What surface of the target does this binder cover? It covers a compact patch of mixed character, where a basic helix end meets a glycine- and proline-containing loop, with a tryptophan on a second helix close by. The target is an AlpA family phage regulatory protein from Burkholderiaceae, and the binder is an antibody Fv made of a heavy and a light variable domain.

Target sequence: MEHQTNAVALHRLPYVCQLTGLRKSTIYSMMRNGEFPRPVQIGRRAVAWRQGDLDAWICTRRPAALPAANALGRRLARNGAVSTENQ

Starting design, heavy chain then light chain: VH: EVQLVESGGALVQPGRSLRLSCAASGFTFSKNNMHWVRQAPGKGLEWVSGIEPDGSPLGYADSVKGRFTISRDNAKNSLYLQVNSLRAEDTALYYCVKARKFFGATPRGSVGLEYWGQGTLVTVSS VL: DIVMTQFPLSLPVTPGEPASISCRSSQSLEDEYGTKFLDWYLQKPGQSPQLLIYLDSNRYSGVPDRFSGSGSGTDFTLKISRVEAEDVGVYYCMQGRELPTFGQGTRLEIK

A model of the two together, with the target as the first chain:
């Protein structure tokens, strides 16, 4: 794992779950909603995720621990609508 | 606060050209898909065009293809629409619109048109 | 182009009662990941349009939970569980599976 250090690496779903801490069902739900990068085809019935796409997604994660007194932070947690770095 | 302020609309004769502009603030303009949507008086909404962060057009509605050109200047946080060979049916309020981020390949980047300006009015009349 | 057809075009409603607006597309709006590229917008009188629901069923930030979206394939529905006076305006569906196209609009009025 430690030798996978660049954007050209491809990862199968078990590694992606391990890397992100997300369950399979969560990853597919997020892909359905445009909230997680989609894999590329690597074989007839096989897909994998580019490390660069995973890195870009990780870079858009926001700090989780905003106090409840911050109304914006509560909206971020509730709707996911502002969970992206673009907001 | 996200702000989108359109300008450049005018009353013009058919066959003339205009350049519509949109000044954007309150978000990272250079990382977001932007769109133009228009609405003729008393009519519904019509998508006109969209543009990716790198300046690649998503496409054009058939009604404007070949006459309109979308562009952006990321250094100036500005979106543009060059509207040439104007016709009476181009009379409309033109909205500058910011789309939501979508991770993954969207066919043409429509994932939610979340912020809309107030519009700039183009009236084409002889 | 994907043609979007809304019905009804005019919807008079008594305050406090439910409302339902339908949107039908000429082609499926689903992709291989189950994403449903259908948004709902509201344009209140004299205002710019505002996003209500994106990708079929996701309520946009600040949208009351009396608004809900559902559908699949080519058939989609926006429901308002109890209409309030502030809900008056024109509702549009929009597909984003390809270059965006809007439905013709549904005018919701208080009767």
């Amino acid at each position: 794992m430690e030798h996978q250090t660049n954007a050209v690496a491809l990862h199968r779903l078990p590694y992606v779950c391990q890397l992100t801490g997300l369950r399979k069902s969560t990853i597919y739900s997020m892909m359905r909603n445009g909230e997680f990068p989609r894999p590329v085809q690597i074989g007839r019935r096989a897909v994998a995720w580019r490390q660069g796409d995973l890195d870009a997604w990780i870079c858009t994660r926001r700090p989780a621990a905003l106090p409840a007194a911050n109304a914006l932070g509560r909206r971020l947690a509730r709707n996911g609508a502002v969970s992206t770095e673009n907001q | 606060e996200v702000q989108l302020v359109e300008s450049g609309g005018a009353l013009v004769q058919p066959g003339r050209s205009l350049r519509l502009s949109c000044a954007a603030s309150g978000f990272t303009f250079s990382k977001n898909n932007m769109h133009w949507v228009r609405q003729a008086p008393g009519k519904g909404l019509e998508w006109v065009s969209g543009i990716e962060p790198d300046g690649s057009p998503l496409g054009y509605a058939d009604s404007v293809k070949g006459r309109f050109t979308i562009s952006r200047d990321n250094a100036k946080n500005s979106l543009y629409l060059q509207v040439n060979s104007l016709r009476a049916e181009d009379t409309a309020l033109y909205y500058c619109v910011k789309a939501r981020k979508f991770f993954g390949a969207t066919p043409r980047g429509s994932v939610g048109l979340e912020y809309w300006g107030q519009g700039t009015l183009v009236t084409v009349s002889s | 182009d994907i043609v979007m057809t809304q019905f009804p075009l005019s919807l008079p409603v008594t305050p406090g009662e439910p409302a339902s607006i339908s949107c039908r597309s000429s082609q499926s709006l689903e992709d291989e990941y189950g994403t449903k590229f259908l948004d709902w917008y509201l344009q209140k009188p004299g205002q710019s349009p505002q996003l209500l629901i994106y990708l079929d069923s996701n309520r946009y930030s600040g949208v009351p939970d009396r608004f809900s979206g559902s559908g699949s394939g080519t058939d989609f529905t926006l429901k308002i569980s109890r209409v309030e006076a502030e809900d008056v305006g024109v509702y549009y569906c929009m597909q984003g599976r390809e270059l965006p196209t809007f439905g013709q609009g549904t005018r919701l009025e208080i009767k």

Residues are numbered sequentially along each chain, not by an antibody scheme. Every verdict on binding below comes from a computed prediction about the interface, and the structures are modelled too; nothing here is measured.

How does the starting design hold on? In the model, heavy Phe103, in CDR-H3, shares a backbone-to-backbone hydrogen bond with target Gly34 and packs against target Glu35, Phe36, Pro37, Trp57 and Thr60. Its neighbor, heavy Phe102, packs against target Gly34 and Arg38. From the light chain, Asp31 forms a salt bridge with target Arg38, Tyr33 packs on target Met31, Arg38 and Pro39, and Thr35 hydrogen-bonds to target Arg32 and Arg38. Light Leu55 and Asn58, in CDR-L2, both meet target Asn33.

Heavy Ala105 sits in CDR-H3 and only grazes target Arg38. Quick sanity check on the replacement of heavy Ala105 to Ile: gain, loss, or wash?

Gain, by prediction, and this mutant becomes the best design so far. Ile105 now packs against target Gly34, while heavy Phe102 gives up its contact with target Arg38 as the pose shifts. A likely reason is that the larger greasy side chain buries more surface than alanine can.

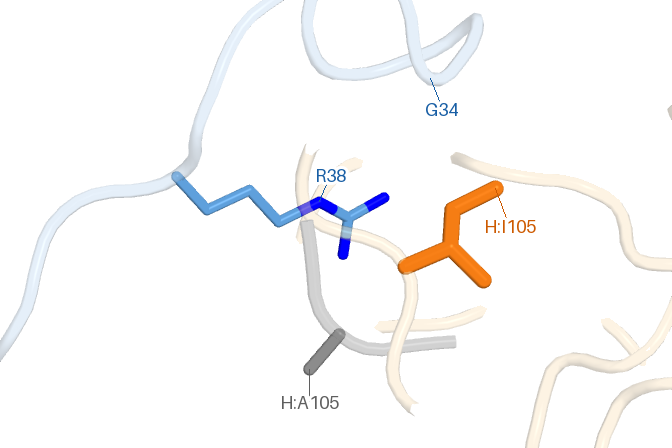
Close-up of heavy Ala105 to Ile, with the old side chain in gray, the new one in orange and target Gly34 and Arg38 in blue. Only one of the repeated predictions is pictured each time, with dashes for its possible hydrogen bonds; a bond that most other predictions lack is treated as absent in the text.

Heavy Arg100, near the start of CDR-H3, has no steady contact with the target. Does replacing heavy Arg100 to Asn confer improved recognition of the target?

No; predicted recognition worsens by a wide margin, and Arg100 stays. The model no longer settles on a trustworthy placement for Asn100. Since the arginine touches nothing on the target, the contacts leave this large loss unexplained.

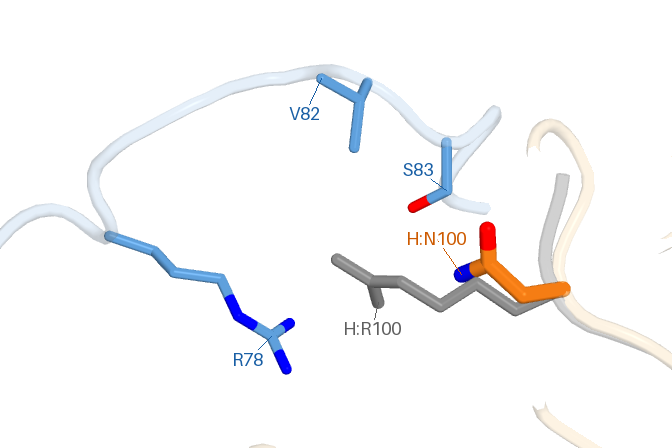
Close-up of heavy Arg100 to Asn, the variant laid onto the earlier design's pose, with target Arg78, Val82 and Ser83.

In CDR-H1, the backbone of heavy Gly26 hydrogen-bonds to target Asn86, and heavy Phe27 brushes the same residue. Can you tell me, please, whether binding to the target gets worse or better when heavy Gly26 to Thr and heavy Phe27 to Thr are made together?

Most likely neither: the prediction comes out about level, and the best design so far is unchanged. Both threonines lack a steady contact with the target, so the hydrogen bond to Asn86 is gone at no visible cost. That suggests this edge contact contributes little to the predicted binding.

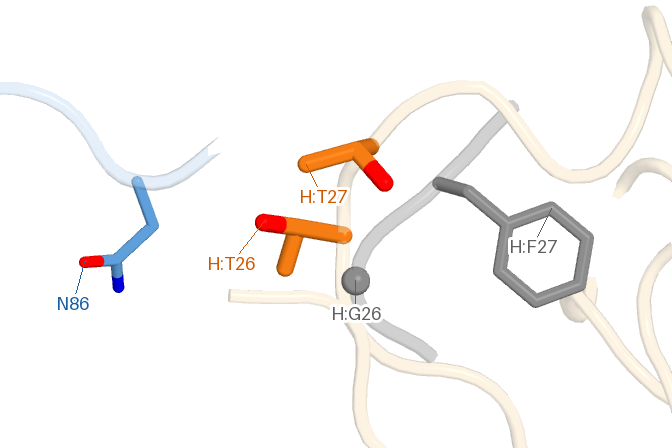
Close-up of heavy Gly26 to Thr and heavy Phe27 to Thr, with target Asn86.

Light Thr35, in CDR-L1, packs on target Arg32, hydrogen-bonds to that residue's backbone, and makes another hydrogen bond to target Arg38. Does the mutant with light Thr35 to Gly bind the target less well than the best design so far?

Yes, far less well, according to the prediction, so the threonine is retained. Gly35 merely skims Arg32 and Arg38, and the pose shifts. Glycine has no side chain to supply the lost hydrogen bonds, which probably accounts for much of the drop.

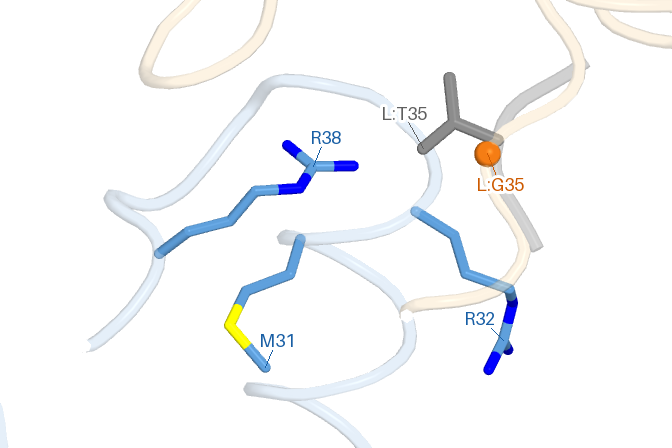
Close-up of light Thr35 to Gly, with target Met31, Arg32 and Arg38.

Light Tyr60, in CDR-L2, makes no steady contact with the target. In terms of binding, is the mutant with light Tyr60 to Arg an improvement or a regression over the best design so far?

Neither; it is predicted to perform about on par, and it is not carried forward. Arg60 finds no steady partner either, although the pose moves somewhat. A position outside the contact area plausibly has little to offer, whatever its charge.

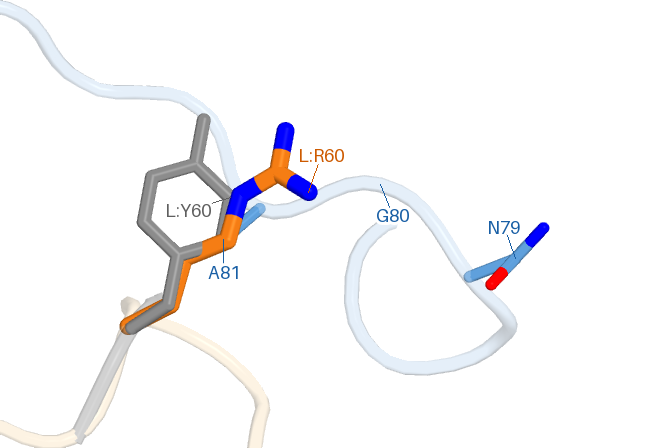
Close-up of light Tyr60 to Arg, the old binder laid onto the new pose, with target Asn79, Gly80 and Ala81.

Heavy Lys101 precedes the two CDR-H3 phenylalanines and has no steady target contact at this stage. True or false: replacing heavy Lys101 to Pro strengthens binding to the target?

False; predicted binding gets weaker, and Lys101 stays. Pro101 grazes target Gly34, but the pose shifts and heavy Ile105 loses its packing on that same glycine. Proline is rigid, so it may hold the loop in a less favorable shape.

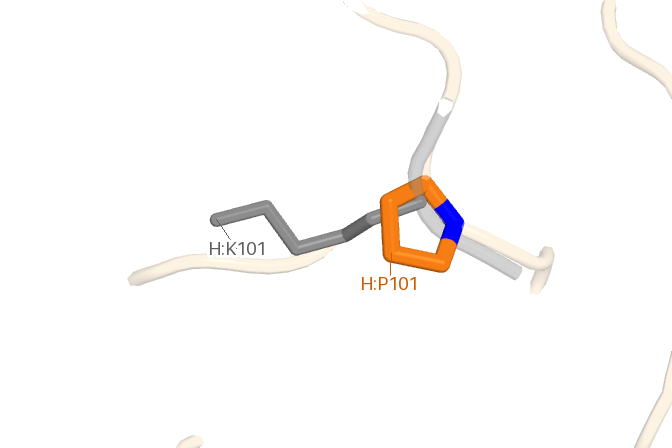
Close-up of heavy Lys101 to Pro, the old binder laid onto the new pose, with no target residue near enough to be drawn.

Heavy Phe103 still has its backbone hydrogen bond to target Gly34 and its packing on Glu35, Phe36, Pro37, Trp57 and Thr60, while Lys101 still lacks a steady contact. Quick sanity check on heavy Lys101 to Pro combined with heavy Phe103 to Trp: gain, loss, or wash?

Loss, the model expects, and neither replacement is adopted. Trp103 keeps the backbone bond and reaches target Ala56, but its contact with Thr60 disappears; Pro101 only grazes Gly34, and heavy Ile105 again loses its packing there. The pair alone cannot say which replacement is to blame, though Pro101 also accompanies a loss when it is made singly.

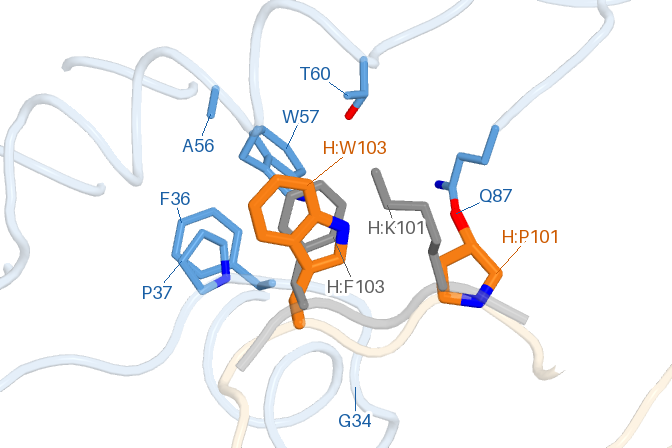
Close-up of heavy Lys101 to Pro and heavy Phe103 to Trp, with target Gly34, Phe36, Pro37, Ala56, Trp57, Thr60 and Gln87.

Now Lys101 is left alone, and Phe103 has the same contacts as before. Does heavy Phe103 to Trp, by itself, confer improved recognition of the target?

Yes, predicted recognition improves, and Trp103 enters the best design so far. It preserves the backbone bond to target Gly34 and all the earlier packing, and adds target Ala56. The broader aromatic surface probably suits this mostly nonpolar pocket.

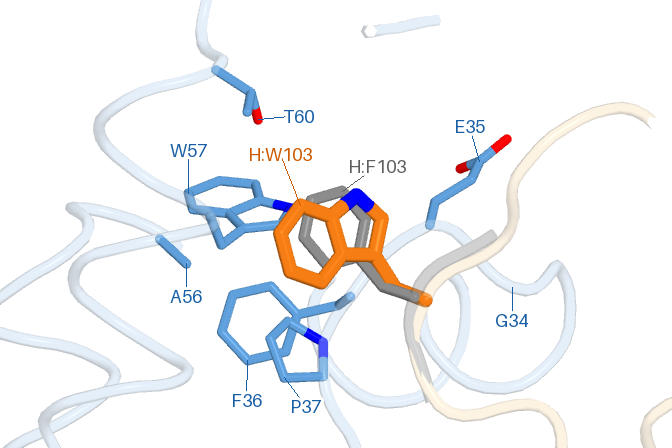
Close-up of heavy Phe103 to Trp, with target Gly34, Glu35, Phe36, Pro37, Ala56, Trp57 and Thr60.

Next to that tryptophan, heavy Gly104 just touches target Arg38. Can you tell me, please, whether binding to the target gets worse or better with heavy Gly104 to Asp?

Worse, most likely, so the glycine remains. Asp104 gains contacts on paper: it packs on target Pro37 and Arg38, and its side chain hydrogen-bonds to the backbone of Arg38. Perhaps the space a side chain takes up here costs more than these contacts return.

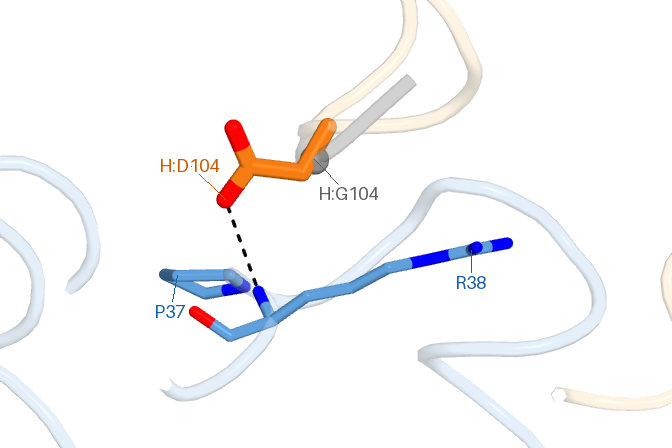
Close-up of heavy Gly104 to Asp, with target Pro37 and Arg38.

Would something smaller and uncharged fare differently at the same spot, where Gly104 has only that light touch on target Arg38? Does the mutant with heavy Gly104 to Ser bind the target less well than the best design so far?

Yes, less well, by prediction, and it is set aside. Ser104 also packs on target Pro37 and Arg38. With two quite different side chains both predicted to weaken binding, a preference for no side chain at all looks plausible.

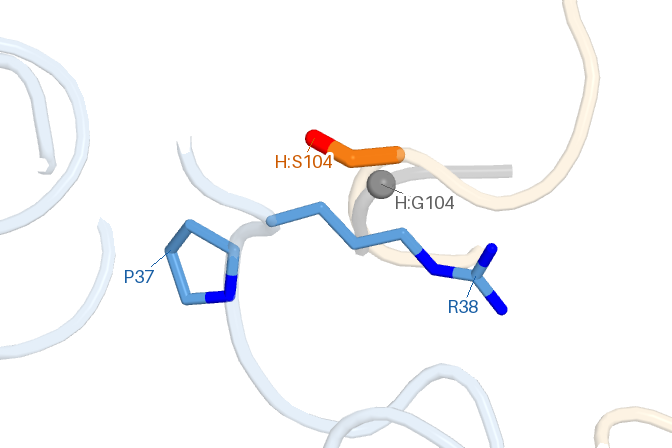
Close-up of heavy Gly104 to Ser, with target Pro37 and Arg38.

Light Tyr33, in CDR-L1, lies across target Met31, Arg38 and Pro39. In terms of binding, is the mutant with light Tyr33 to Asp an improvement or a regression over the best design so far?

A regression, and a large one in the prediction; Tyr33 is kept. No dependable placement emerges for Asp33. Aspartate could in principle attract Arg38, but it lacks the aromatic surface that tyrosine lays over this patch, which is the likelier key.

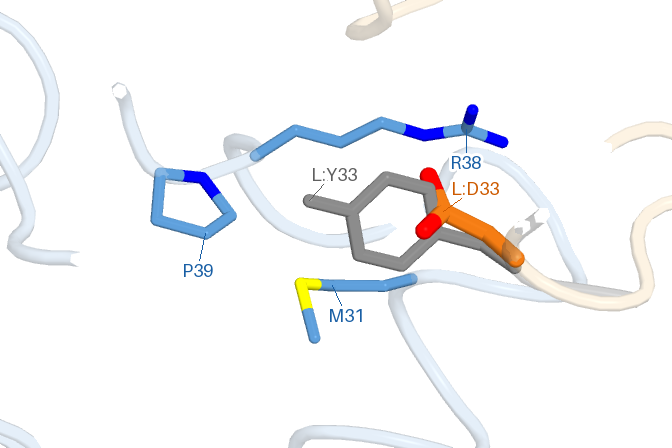
Close-up of light Tyr33 to Asp, the variant laid onto the earlier design's pose, with target Met31, Arg38 and Pro39.

In the best design so far, heavy Lys101 packs on target Gln87, and light Tyr33 covers Met31, Arg38 and Pro39. True or false: heavy Lys101 to Glu together with light Tyr33 to Glu strengthens binding to the target?

False; binding is predicted to become far weaker, and both original residues stay. The model gives no reliable pose for either glutamate. The two effects cannot be separated here, but the loss of tyrosine's aromatic ring is a reasonable suspect, given the aspartate result at the same position.

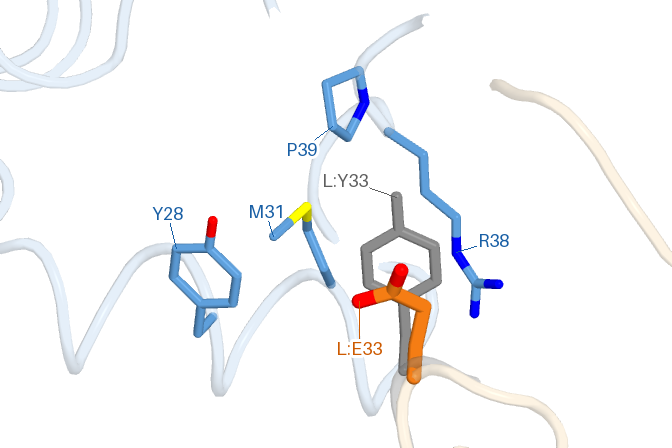
Close-up of light Tyr33 to Glu, from the mutant that also carries heavy Lys101 to Glu, the variant laid onto the earlier design's pose, with target Tyr28, Met31, Arg38 and Pro39.

Heavy Phe102 packs on target Gly34, just before Trp103 in the loop. Quick sanity check on heavy Phe102 to Trp: gain, loss, or wash?

Loss, and a heavy one by prediction, so Phe102 stays. Trp102 packs on both Gly34 and Arg38, and light Thr35 picks up a hydrogen bond to the backbone of target Met31. Yet the pose shifts and heavy Trp103 loses its backbone bond with Gly34, perhaps because the bulkier ring crowds the loop.

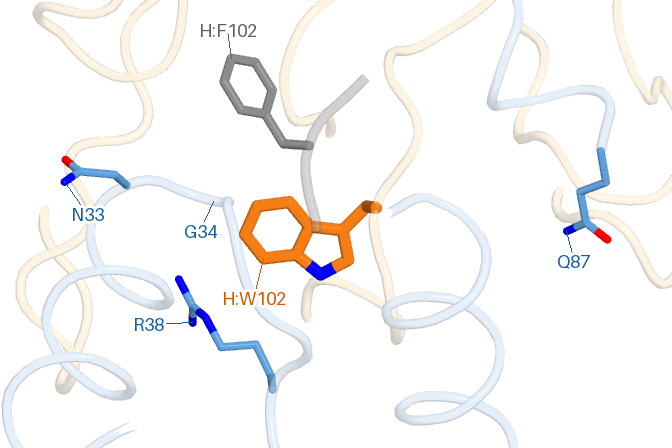
Close-up of heavy Phe102 to Trp, with target Asn33, Gly34, Arg38 and Gln87.

Farther along CDR-H3, heavy Thr106 and heavy Gly109 both lack steady target contacts. Does making heavy Thr106 to Pro and heavy Gly109 to Asn together confer improved recognition of the target?

Yes, predicted recognition improves, and the pair joins the best design so far. Neither new residue touches the target steadily, but the backbone of heavy Gly104 now hydrogen-bonds to target Arg38. The benefit may come through the shape of the loop, and nothing here shows which replacement matters.

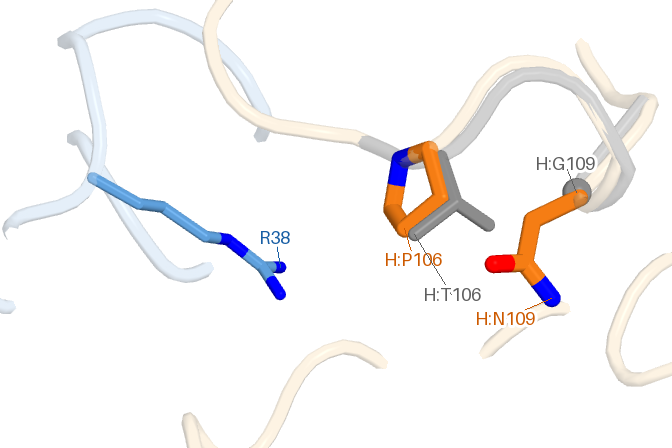
Close-up of heavy Thr106 to Pro and heavy Gly109 to Asn, with target Arg38.

Light Gly34, in CDR-L1, just brushes target Arg32. Can you tell me, please, whether binding to the target gets worse or better with light Gly34 to Asp?

Most likely neither, and the glycine is kept. Asp34 does pack on Arg32, a residue of opposite charge, but the prediction stays about level. Any attraction between them seems to bring no clear net benefit.

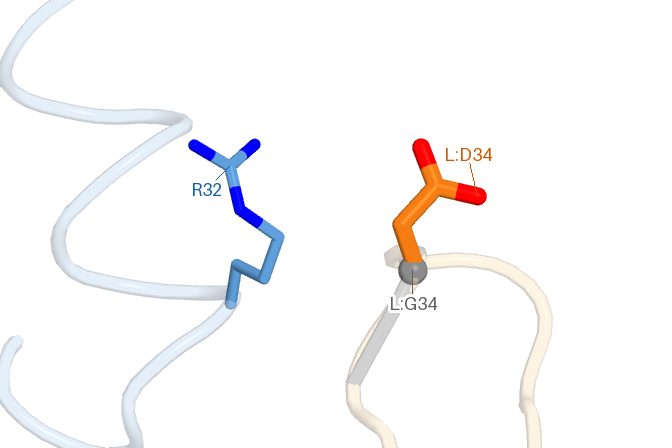
Close-up of light Gly34 to Asp, with target Arg32.

Heavy Lys101 packs on target Gln87, at the rim of the site. Does the mutant with heavy Lys101 to Gln bind the target less well than the best design so far?

No, about as well, in the model's estimate, so the lysine simply stays. Gln101 only grazes Gln87. The weaker contact carries no evident penalty, which suggests that lysine's charge and reach are not essential here.

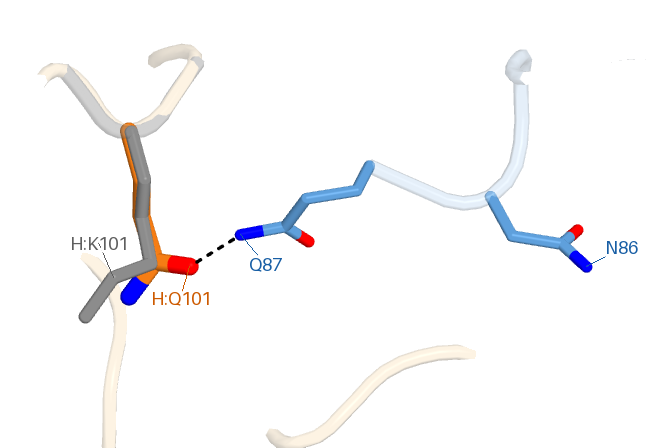
Close-up of heavy Lys101 to Gln, with target Asn86 and Gln87.

Which design ends up best? It is the one carrying heavy Phe103 to Trp, Ala105 to Ile, Thr106 to Pro and Gly109 to Asn, with the light chain unchanged. It is predicted to bind far better than the starting design, and its modelled interface is a confident one, though whether it truly binds is unknown.

Final design, heavy chain then light chain: VH: EVQLVESGGALVQPGRSLRLSCAASGFTFSKNNMHWVRQAPGKGLEWVSGIEPDGSPLGYADSVKGRFTISRDNAKNSLYLQVNSLRAEDTALYYCVKARKFWGIPPRNSVGLEYWGQGTLVTVSS VL: DIVMTQFPLSLPVTPGEPASISCRSSQSLEDEYGTKFLDWYLQKPGQSPQLLIYLDSNRYSGVPDRFSGSGSGTDFTLKISRVEAEDVGVYYCMQGRELPTFGQGTRLEIK

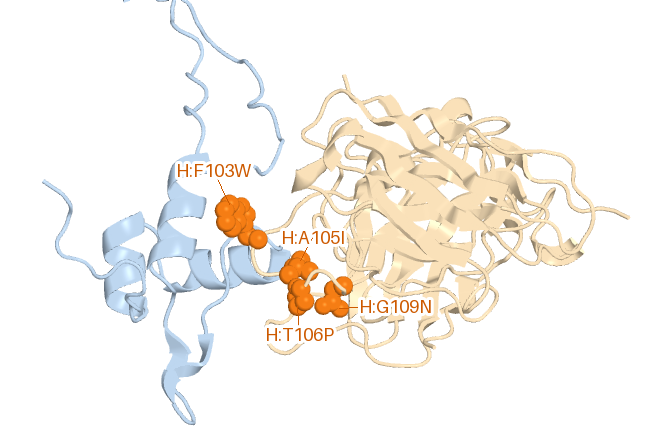
The whole final complex, with the target in pale blue, the binder in pale orange and the side chains that differ from the start as orange spheres.

So what does this target want from a binder? The predictions favor a CDR-H3 that sets a broad aromatic, Trp103, against target Phe36, Pro37, Ala56 and Trp57 while its backbone bonds to Gly34. Beside it they favor phenylalanine rather than tryptophan at 102, a bare glycine at 104 and a greasy isoleucine at 105. Proline at 101 is best avoided, whereas glutamine there does as well as lysine. Arg100 is worth keeping, for reasons the contacts do not reveal, and the Pro106 and Asn109 pair helps only as a pair, as far as anyone can tell.

On the light chain, the predictions favor an aromatic at 33 over target Met31, Arg38 and Pro39; an acid there looks costly. They also favor a small hydrogen-bonding side chain at 35, where threonine serves target Arg32 and Arg38 and glycine fails. Asp31, with its salt bridge to Arg38, and Leu55 and Asn58, at Asn33, look sensible to keep, but no replacement tests them. Changes at heavy 26 and 27, or light 34 and 60, appear to matter little.